Designing an antibody against an Arabidopsis Gnk2-homologous domain

The target is the Gnk2-homologous domain of putative cysteine-rich repeat secretory protein 5 from Arabidopsis thaliana: SQMLIDCTQFDNVTRTSSYLSNRDTVLSTLRNRSSIGSYSNATAGLSPNTIYGMFLCRGDLNRTSCSDCVNATTLEIYKSCFYRKSALVISNECIVRYSNVSF

The starting binder is an antibody Fv, with heavy-chain and light-chain variable domains: VH: QVQLVQSGAEVKKPGASVKVSCKAFGYTFTSYRIHWVRQAPGQGLEWVGWIRPDDGDTNYAQKFQGRVTMTRDTSISTAYMELSRLRSDDTAVYYCARLDRLLLYFDIWGQGTMVTVSS VL: DIQMTQSPSSVSASVGDRVTIACRASESINLRLNWYQQRPGKAPQLLIYAASWLYSGVPSRFSGSGSGTDFTLTINSLQPEDFATYYCQQFLNNRYTFGGGTKLEIK

The predicted pose of the binder on its target:
């Protein structure tokens, strides 16, 4: 599956483990929720290390396909965008995003 | 209400310049790039360029390089496109459009400004 | 800049028909393709972003597919309001190119 990975336009994290831990919490929450619904958002952490995230699956995907897409996408985020403050990844099946700015 | 409102129609002679304005309402002007897209009568859409209002950075289509200048005034949330050395084939409707910074599509368009270049 | 070739340039169809419009990029653009609808005398409106995602409020009879260089827009069961011109648009490397457009006319 083709993925559009857009994280190069965002700043790098300034080496705070709290920020990265909050991101891990958000992405894990999104993965868990993708098995029970086609959309969710999540928030973790306190200012200035708050992380906002979301996933969206196409409405015609079953729960397994949505969960598989969100899992693969969050792995791609770790692979391609590990130190970035924000990332947006889009495929034909799902969208996953995290950011330090609320959306 | 989020919207872009453009200046009114212009009639110009060949060789002149035109400056079209695009005023933003209902959102943080400096957070989104403004693109300019034109359409000659009966023809398709043609990208002219973009400006980033935050820092004034621009990017122009190769066809317009050297003839177009895009500027902005952040105090009045307004973007401008100036096209110089006009010729008859510059006759077109000129649109401004906001680029969504997250998903990279044109979600809000101005109403268009007709620029007619005739002798 | 990347060339976007749209076909057909026009198509005549009836209400209820299924129509497919093609768009080809001169080099791979991954999923960096949007589709717009333009009704006569109006500004374009976004239909589909990132090749296959419907914009909010767009009817489900519209669908997009493709990646790389070859893309399609499909309209199932045409409605009277769908008679308009359709444009694809690429956005690789902060530069933008529209296809030539496809005018959809009532038969």
């Amino acid at each position: 599956s083709q993925m559009l990975i857009d994280c190069t336009q965002f700043d790098n994290v300034t080496r705070t483990s709290s920020y990265l831990s909050n991101r891990d919490t958000v992405l894990s929450t999104l993965r868990n929720r993708s098995s029970i619904g086609s959309y969710s958002n999540a928030t973790a952490g306190l200012s200035p290390n708050t992380i906002y995230g979301m996933f969206l699956c196409r409405g015609d995907l079953n729960r397994t396909s949505c969960s598989d897409c969100v899992n693969a996408t969050t792995l791609e985020i770790y692979k391609s965008c590990f130190y970035r403050k924000s990332a947006l990844v889009i495929s034909n099946e799902c969208i996953v995003r995290y950011s330090n700015v609320s959306f | 209400q989020v919207q872009l409102v453009q200046s009114g129609a212009e009639v110009k002679k060949p060789g002149a310049s035109v400056k079209v304005s695009c005023k933003a309402f209902g959102y943080t002007f400096t957070s989104y790039r403004i693109h300019w897209v034109r359409q000659a009568p009966g023809q398709g859409l043609e990208w002219v360029g973009w400006i980033r209002p935050d820092d004034g950075d621009t990017n122009y289509a190769q066809k317009f390089q050297g003839r177009v200048t895009m500027t902005r005034d952040t105090s009045i949330s307004t973007a401008y496109m100036e096209l110089s050395r006009l010729r008859s084939d510059d006759t077109a409707v000129y649109y401004c459009a906001r680029l969504d910074r997250l998903l990279l599509y044109f979600d809000i368009w101005g109403q268009g400004t007709m620029v007619t270049v005739s002798s | 800049d990347i060339q976007m070739t749209q076909s057909p340039s026009s198509v005549s169809a009836s209400v209820g028909d299924r129509v497919t419009i093609a768009c080809r990029a001169s080099e791979s653009i991954n999923l960096r393709l949007n589709w717009y609808q333009q009704r006569p005398g109006k500004a374009p409106q976004l239909l589909i972003y990132a090749a296959s995602w419907l914009y909010s409020g767009v009817p489900s009879r519209f669908s997009g597919s493709g990646s790389g260089t070859d893309f399609t827009l499909t309209i199932n069961s045409l409605q009277p309001e769908d008679f308009a011109t359709y444009y694809c648009q690429q956005f690789l490397n902060n530069r933008y190119t529209f296809g030539g457009g496809t005018k959809l006319e009532i038969k």

The target site spans strands and loops. Its strands carry hydrophobic Leu4, Met54, Leu56, Leu88, Ile90 and Ile95, along with charged Asp6 and Arg97, while its loops include Gln2, Met3, Arg58, Ser91 and Asn92. Numbering is sequential along each chain, with no antibody scheme applied.

All structures and outcomes here are computed, not measured in a laboratory. Each variant is compared with its parent, the best design so far. The first parent is the starting binder, which has no reliable placement on the target.

1. Problem: What is changing heavy-chain leucine 102 to arginine and leucine 103 to phenylalanine, with light-chain asparagine 30 to aspartate and leucine 92 to lysine, likely to do to binding? Solution: Likely diminish it. The substitutions add charges to CDR-H3, CDR-L1 and CDR-L3, and an aromatic ring to CDR-H3. Neither design docks convincingly, so contacts cannot explain the decline. The parent stays.

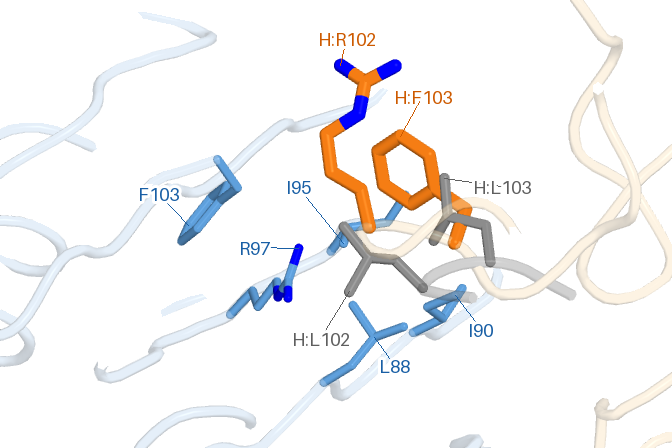
Heavy-chain leucine 102 to arginine and leucine 103 to phenylalanine, old side chains gray and new orange, with target Leu88, Ile90, Ile95, Arg97 and Phe103 in blue. The close-ups each come from a single predicted structure, whose polar contacts are dashed; only those that persist from model to model count as bonds in the text.

2. Problem: With heavy-chain leucine 102 to serine and leucine 103 to phenylalanine, plus light-chain asparagine 30 to aspartate, does the binder become less sticky? Solution: No, it is predicted to be about equally sticky. Its placement remains uncertain, and the parent stays. The comparison with variant 1 suggests that heavy-chain Arg102, light-chain Lys92 or both are a burden there.

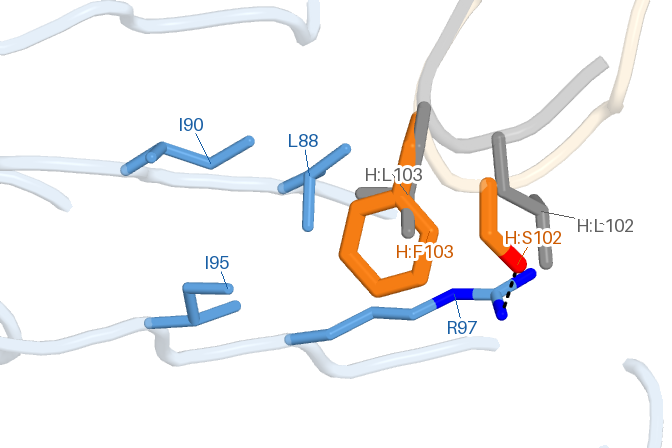
Heavy-chain leucine 102 to serine and leucine 103 to phenylalanine, with target Leu88, Ile90, Ile95 and Arg97.

3. Problem: Can changing heavy-chain serine 31 to arginine, arginine 33 to tyrosine, leucine 102 to serine and leucine 103 to phenylalanine be regarded as beneficial for engaging the target? Solution: Yes, it is predicted to be beneficial. A defined interface appears. In CDR-H3, Ser102 hydrogen-bonds to target Arg97, and Phe103 rests against target Leu88, Ile90 and Ile95, a nonpolar surface suited to its ring. In CDR-H1, Arg31 and Tyr33 make no lasting contact. Yet variant 2 has the same CDR-H3 pair without a gain, so the accompanying substitutions seem to matter. All four are carried forward.

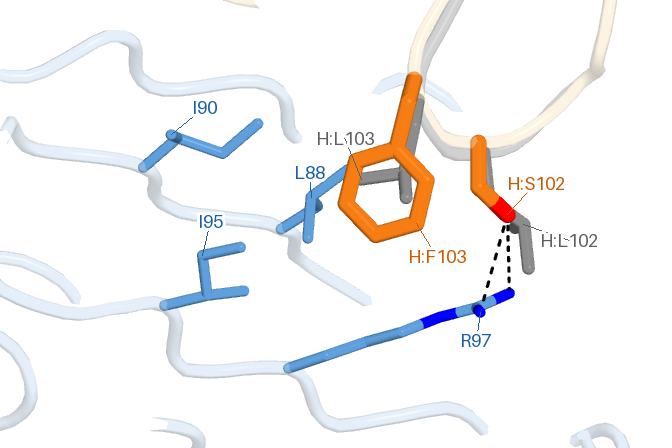
Heavy-chain leucine 102 to serine and leucine 103 to phenylalanine, beside target Leu88, Ile90, Ile95 and Arg97.

4. Problem: What is the effect on binding of light-chain leucine 31 to tryptophan and arginine 32 to tryptophan? Solution: Negative, and strongly so in the prediction. In the parent, both CDR-L1 residues lie against target Leu4, and light-chain Leu31 also meets target Ser91. The variant has no dependable placement, perhaps because adjacent indole rings crowd this spot. The parent stays.

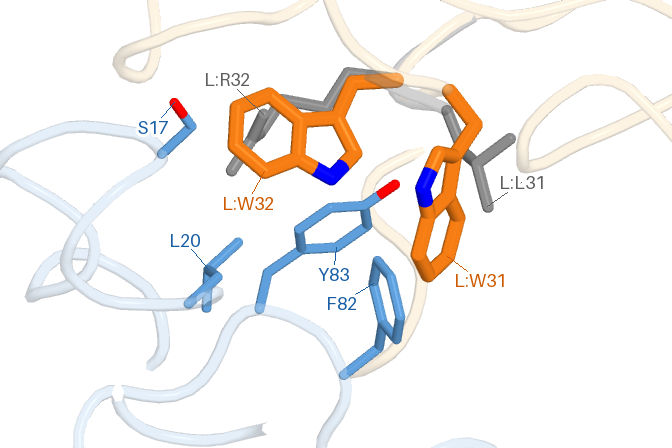
Light-chain leucine 31 and arginine 32 to tryptophan, with the parent overlaid on the new pose and target Ser17, Leu20, Phe82 and Tyr83 drawn.

5. Problem: Does changing heavy-chain arginine 31 to asparagine, with light-chain asparagine 30 to aspartate, phenylalanine 91 to histidine and arginine 95 to glutamine, damage the interface? Solution: Yes, predicted binding suffers greatly. Of these parent residues, only light-chain Asn30 steadily engages the target, touching Gln2 and hydrogen-bonding to the Met3 backbone. The variant is more negatively charged and cannot be placed reliably, leaving the cause unresolved. It is dropped.

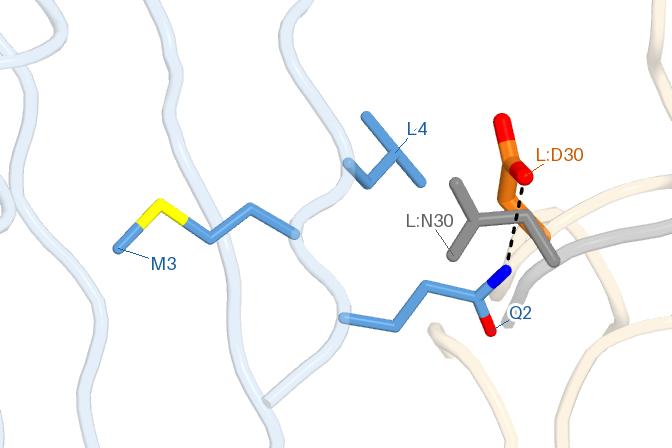
Light-chain asparagine 30 to aspartate, with target Gln2, Met3 and Leu4.

6. Problem: What is heavy-chain arginine 101 to proline, with light-chain asparagine 30 to aspartate, likely to do to binding? Solution: Likely diminish it sharply. Docking becomes uncertain. Heavy-chain Arg101 has no stable target partner in the parent, but proline restricts the backbone and could distort CDR-H3 just before its contacting residues. The light-chain hydrogen bond to target Met3 is also at stake. The parent stays.

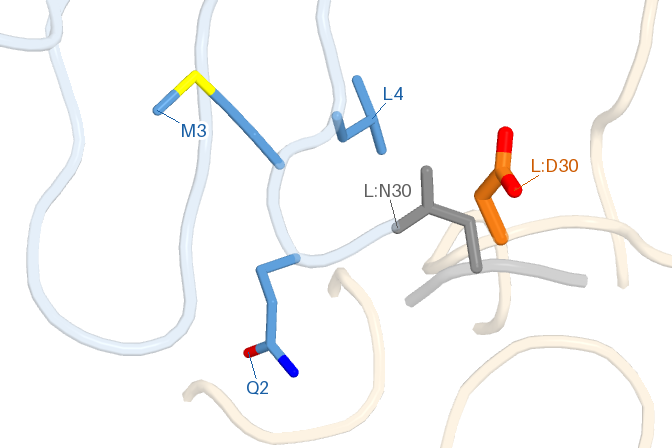
Light-chain asparagine 30 to aspartate, beside target Gln2, Met3 and Leu4.

7. Problem: With heavy-chain leucine 99 to phenylalanine, plus light-chain asparagine 30 to aspartate and tyrosine 55 to phenylalanine, does the binder become less sticky? Solution: No, it is predicted to become much stickier. Neither new phenylalanine steadily contacts the target, and light-chain Asp30 gives up the hydrogen bond, merely grazing target Gln2, Met3 and Leu4. The gains lie elsewhere: heavy-chain Leu104 now meets target Asp6, and light-chain Arg32 hydrogen-bonds to the backbone of target Ile5. The loops may be settling differently. All three substitutions are kept, so Asp30, present in earlier losses, is tolerated in this company.

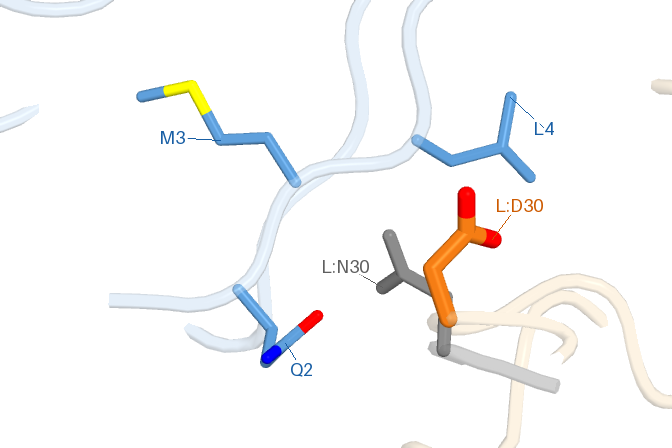
Light-chain asparagine 30 to aspartate, shown with target Gln2, Met3 and Leu4.

8. Problem: Can light-chain tryptophan 53 to methionine and phenylalanine 91 to alanine be regarded as beneficial for engagement? Solution: No, they are predicted to be highly detrimental. The parent's Trp53, in CDR-L2, spreads across target Leu56, Cys57, Arg58, Ile90, Glu93, Cys94 and Ile95, and hydrogen-bonds to the target's Ser91 backbone. Its Phe91, in CDR-L3, leans on target Leu4. Smaller side chains probably cannot fill these spaces, and no clear binding mode remains. The parent stays.

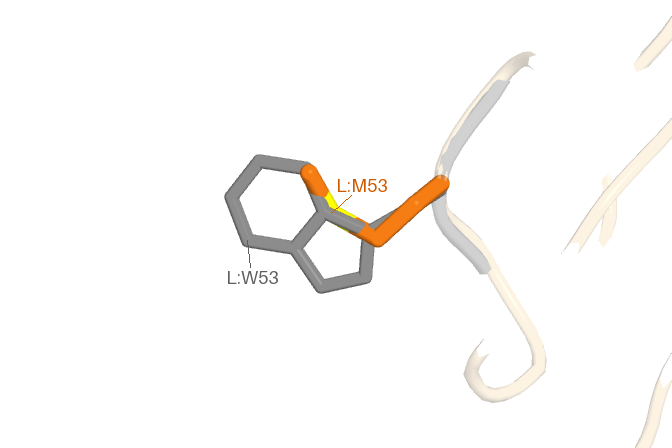
Light-chain tryptophan 53 to methionine, with the parent overlaid on the new pose and no target residue near enough to draw.

9. Problem: What is the effect on binding of heavy-chain phenylalanine 103 to isoleucine and leucine 104 to lysine, with light-chain arginine 32 to isoleucine and serine 52 to glutamate? Solution: Negative, by a large computed margin. In the parent, heavy-chain Phe103 only brushes the target, but neighboring Leu104 nestles against target Leu4, Asp6 and Leu88, a partly greasy setting that may disfavor lysine. Light-chain Arg32 hydrogen-bonds to the target's Ile5 backbone, and light-chain Ser52 to target Arg58 and Asn92. Nonpolar isoleucine and longer glutamate could disrupt these bonds. The variant docks unreliably and is dropped.

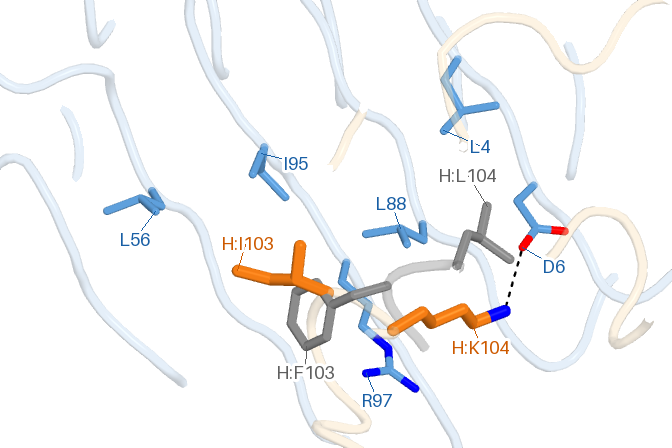
Heavy-chain phenylalanine 103 to isoleucine and leucine 104 to lysine, with target Leu4, Asp6, Leu56, Leu88, Ile95 and Arg97.

10. Problem: Does changing heavy-chain tyrosine 33 to arginine and serine 102 to leucine, with light-chain aspartate 30 to asparagine, damage the interface? Solution: Yes, modelled binding suffers badly. Heavy-chain Leu102 lies against target Arg97 and Phe103 but loses the hydrogen bond to Arg97. Heavy-chain position 33 still has no steady contact, and light-chain position 30 remains peripheral. Light-chain Trp53 gains target Asn92, but light-chain Leu31 leaves target Ser91, and the contacts gained in variant 7 vanish. These losses plausibly outweigh the added packing. The parent stays.

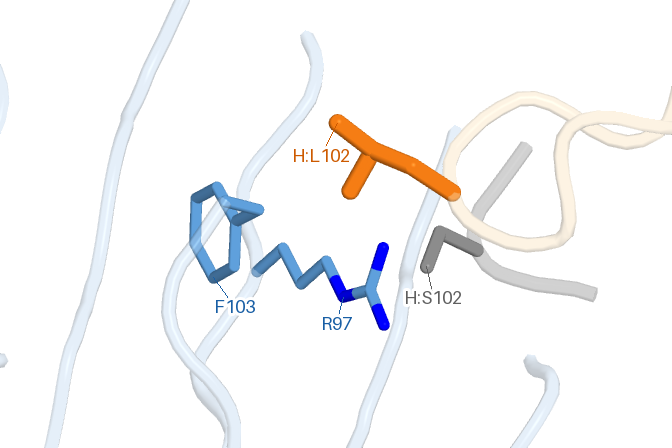
Heavy-chain serine 102 to leucine, with target Arg97 and Phe103.

11. Problem: What is heavy-chain aspartate 100 to asparagine, with light-chain phenylalanine 91 to histidine, likely to do to binding? Solution: Likely enhance it. Heavy-chain position 100 has no lasting target contact before or after, and light-chain His91 only skims target Leu4, where phenylalanine packs. However, heavy-chain Ser102 now presses against target Arg97, and heavy-chain Phe103 against target Leu88. Removing a charge or shrinking the ring may let CDR-H3 sit better. Both substitutions are carried forward.

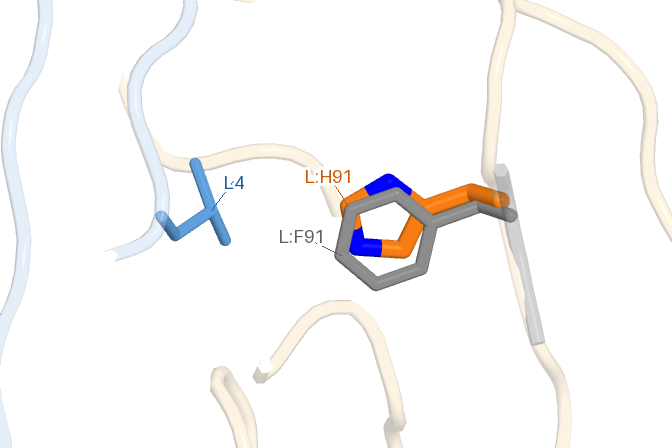
Light-chain phenylalanine 91 to histidine, with target Leu4.

12. Problem: With heavy-chain serine 102 to lysine and phenylalanine 103 to isoleucine, plus light-chain tryptophan 53 to tyrosine, does the binder become less sticky? Solution: Yes, it is expected to be far less sticky. With no trustworthy pose, we reason from the parent. Lysine would put a positive charge beside target Arg97, isoleucine would remove the ring touching target Met54 and Leu88, and tyrosine may not match tryptophan's reach. The parent stays.

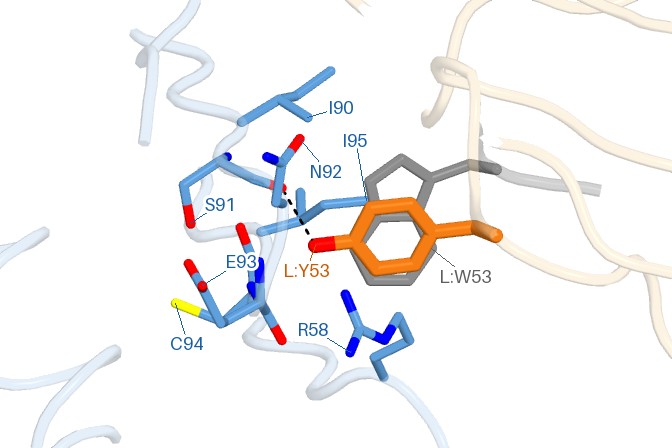
Light-chain tryptophan 53 to tyrosine, with target Arg58 and Ile90 through Ile95.

13. Problem: Can heavy-chain serine 102 to glutamine and light-chain alanine 50 to valine be regarded as beneficial for engagement? Solution: No, they are computed to be very detrimental. In the parent, the serine sits against target Arg97 with a backbone hydrogen bond, while the CDR-L2 alanine abuts target Ile90. Either larger side chain might push the surfaces apart. The variant loses its defined placement and is dropped.

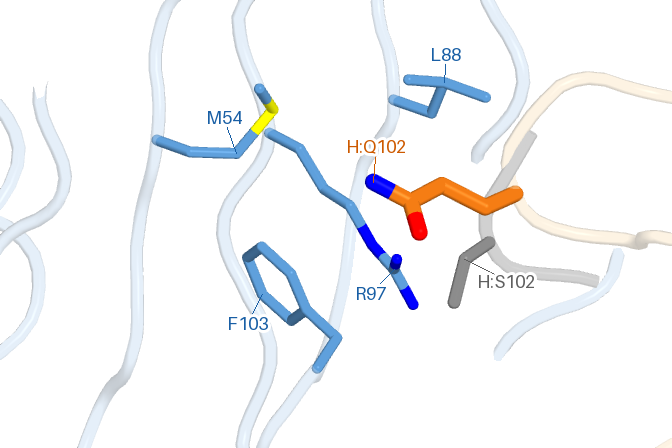
Heavy-chain serine 102 to glutamine, with target Met54, Leu88, Arg97 and Phe103.

14. Problem: What is the effect on binding of heavy-chain arginine 31 to tyrosine and leucine 104 to tryptophan, with light-chain tryptophan 53 to threonine? Solution: Negative, with a large predicted loss. Placement again becomes doubtful. The parent's heavy-chain Arg31 only grazes target Val101 and Ser102, so the other substitutions are likelier causes. Tryptophan may crowd target Leu4, Asp6 and Leu88, while threonine is too small to cover the patch around target Ile90. The parent stays.

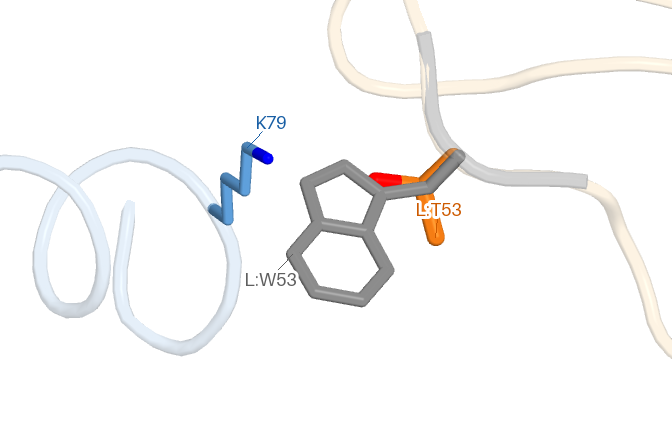
Light-chain tryptophan 53 to threonine, with the parent overlaid on the new pose and target Lys79 drawn.

The best design is variant 11, which includes the substitutions of variants 3 and 7. It has a confidently modelled interface and is predicted to bind far better than the start: VH: QVQLVQSGAEVKKPGASVKVSCKAFGYTFTRYYIHWVRQAPGQGLEWVGWIRPDDGDTNYAQKFQGRVTMTRDTSISTAYMELSRLRSDDTAVYYCARFNRSFLYFDIWGQGTMVTVSS VL: DIQMTQSPSSVSASVGDRVTIACRASESIDLRLNWYQQRPGKAPQLLIYAASWLFSGVPSRFSGSGSGTDFTLTINSLQPEDFATYYCQQHLNNRYTFGGGTKLEIK

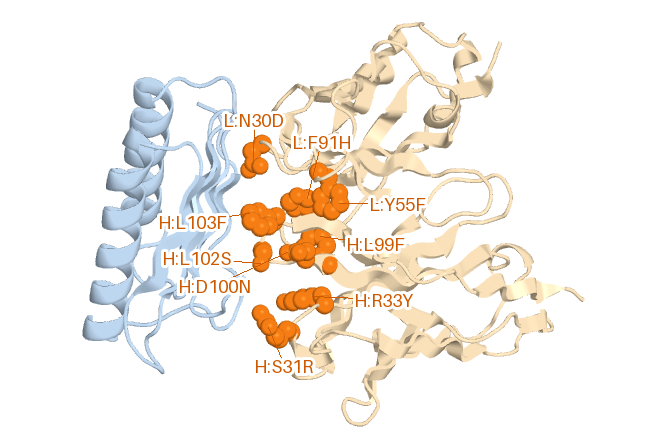
The whole final complex, target pale blue and binder pale orange, with side chains that differ from the start as orange spheres.

What, then, does this target want? The predictions favor hydrophobic cover for its strands, edged with hydrogen bonds. On the light chain, that means broad, aromatic Trp53 over target Leu56, Ile90 and Ile95, small Ala50 against target Ile90, and framework Tyr49 against target Ile95. Small, polar Ser52 bonds to target Arg58 and Asn92, while light-chain Leu31 and Arg32 hold target Gln2 through Ile5 by packing and backbone hydrogen bonding.

On the heavy chain, the predictions favor small Ser102 beside target Arg97, hydrophobic Phe103 and Leu104 around target Leu88, and Arg101, which forms a salt bridge with target Asp6 in the final model. Substitutions with little direct contact also appear to help in combination.

The predictions disfavor variants that replace light-chain Trp53, enlarge light-chain positions 31, 32, 50 or 52, enlarge heavy-chain positions 102 or 104, or put proline at heavy-chain 101. No substitution is tried alone against its parent, so each preference remains an inference.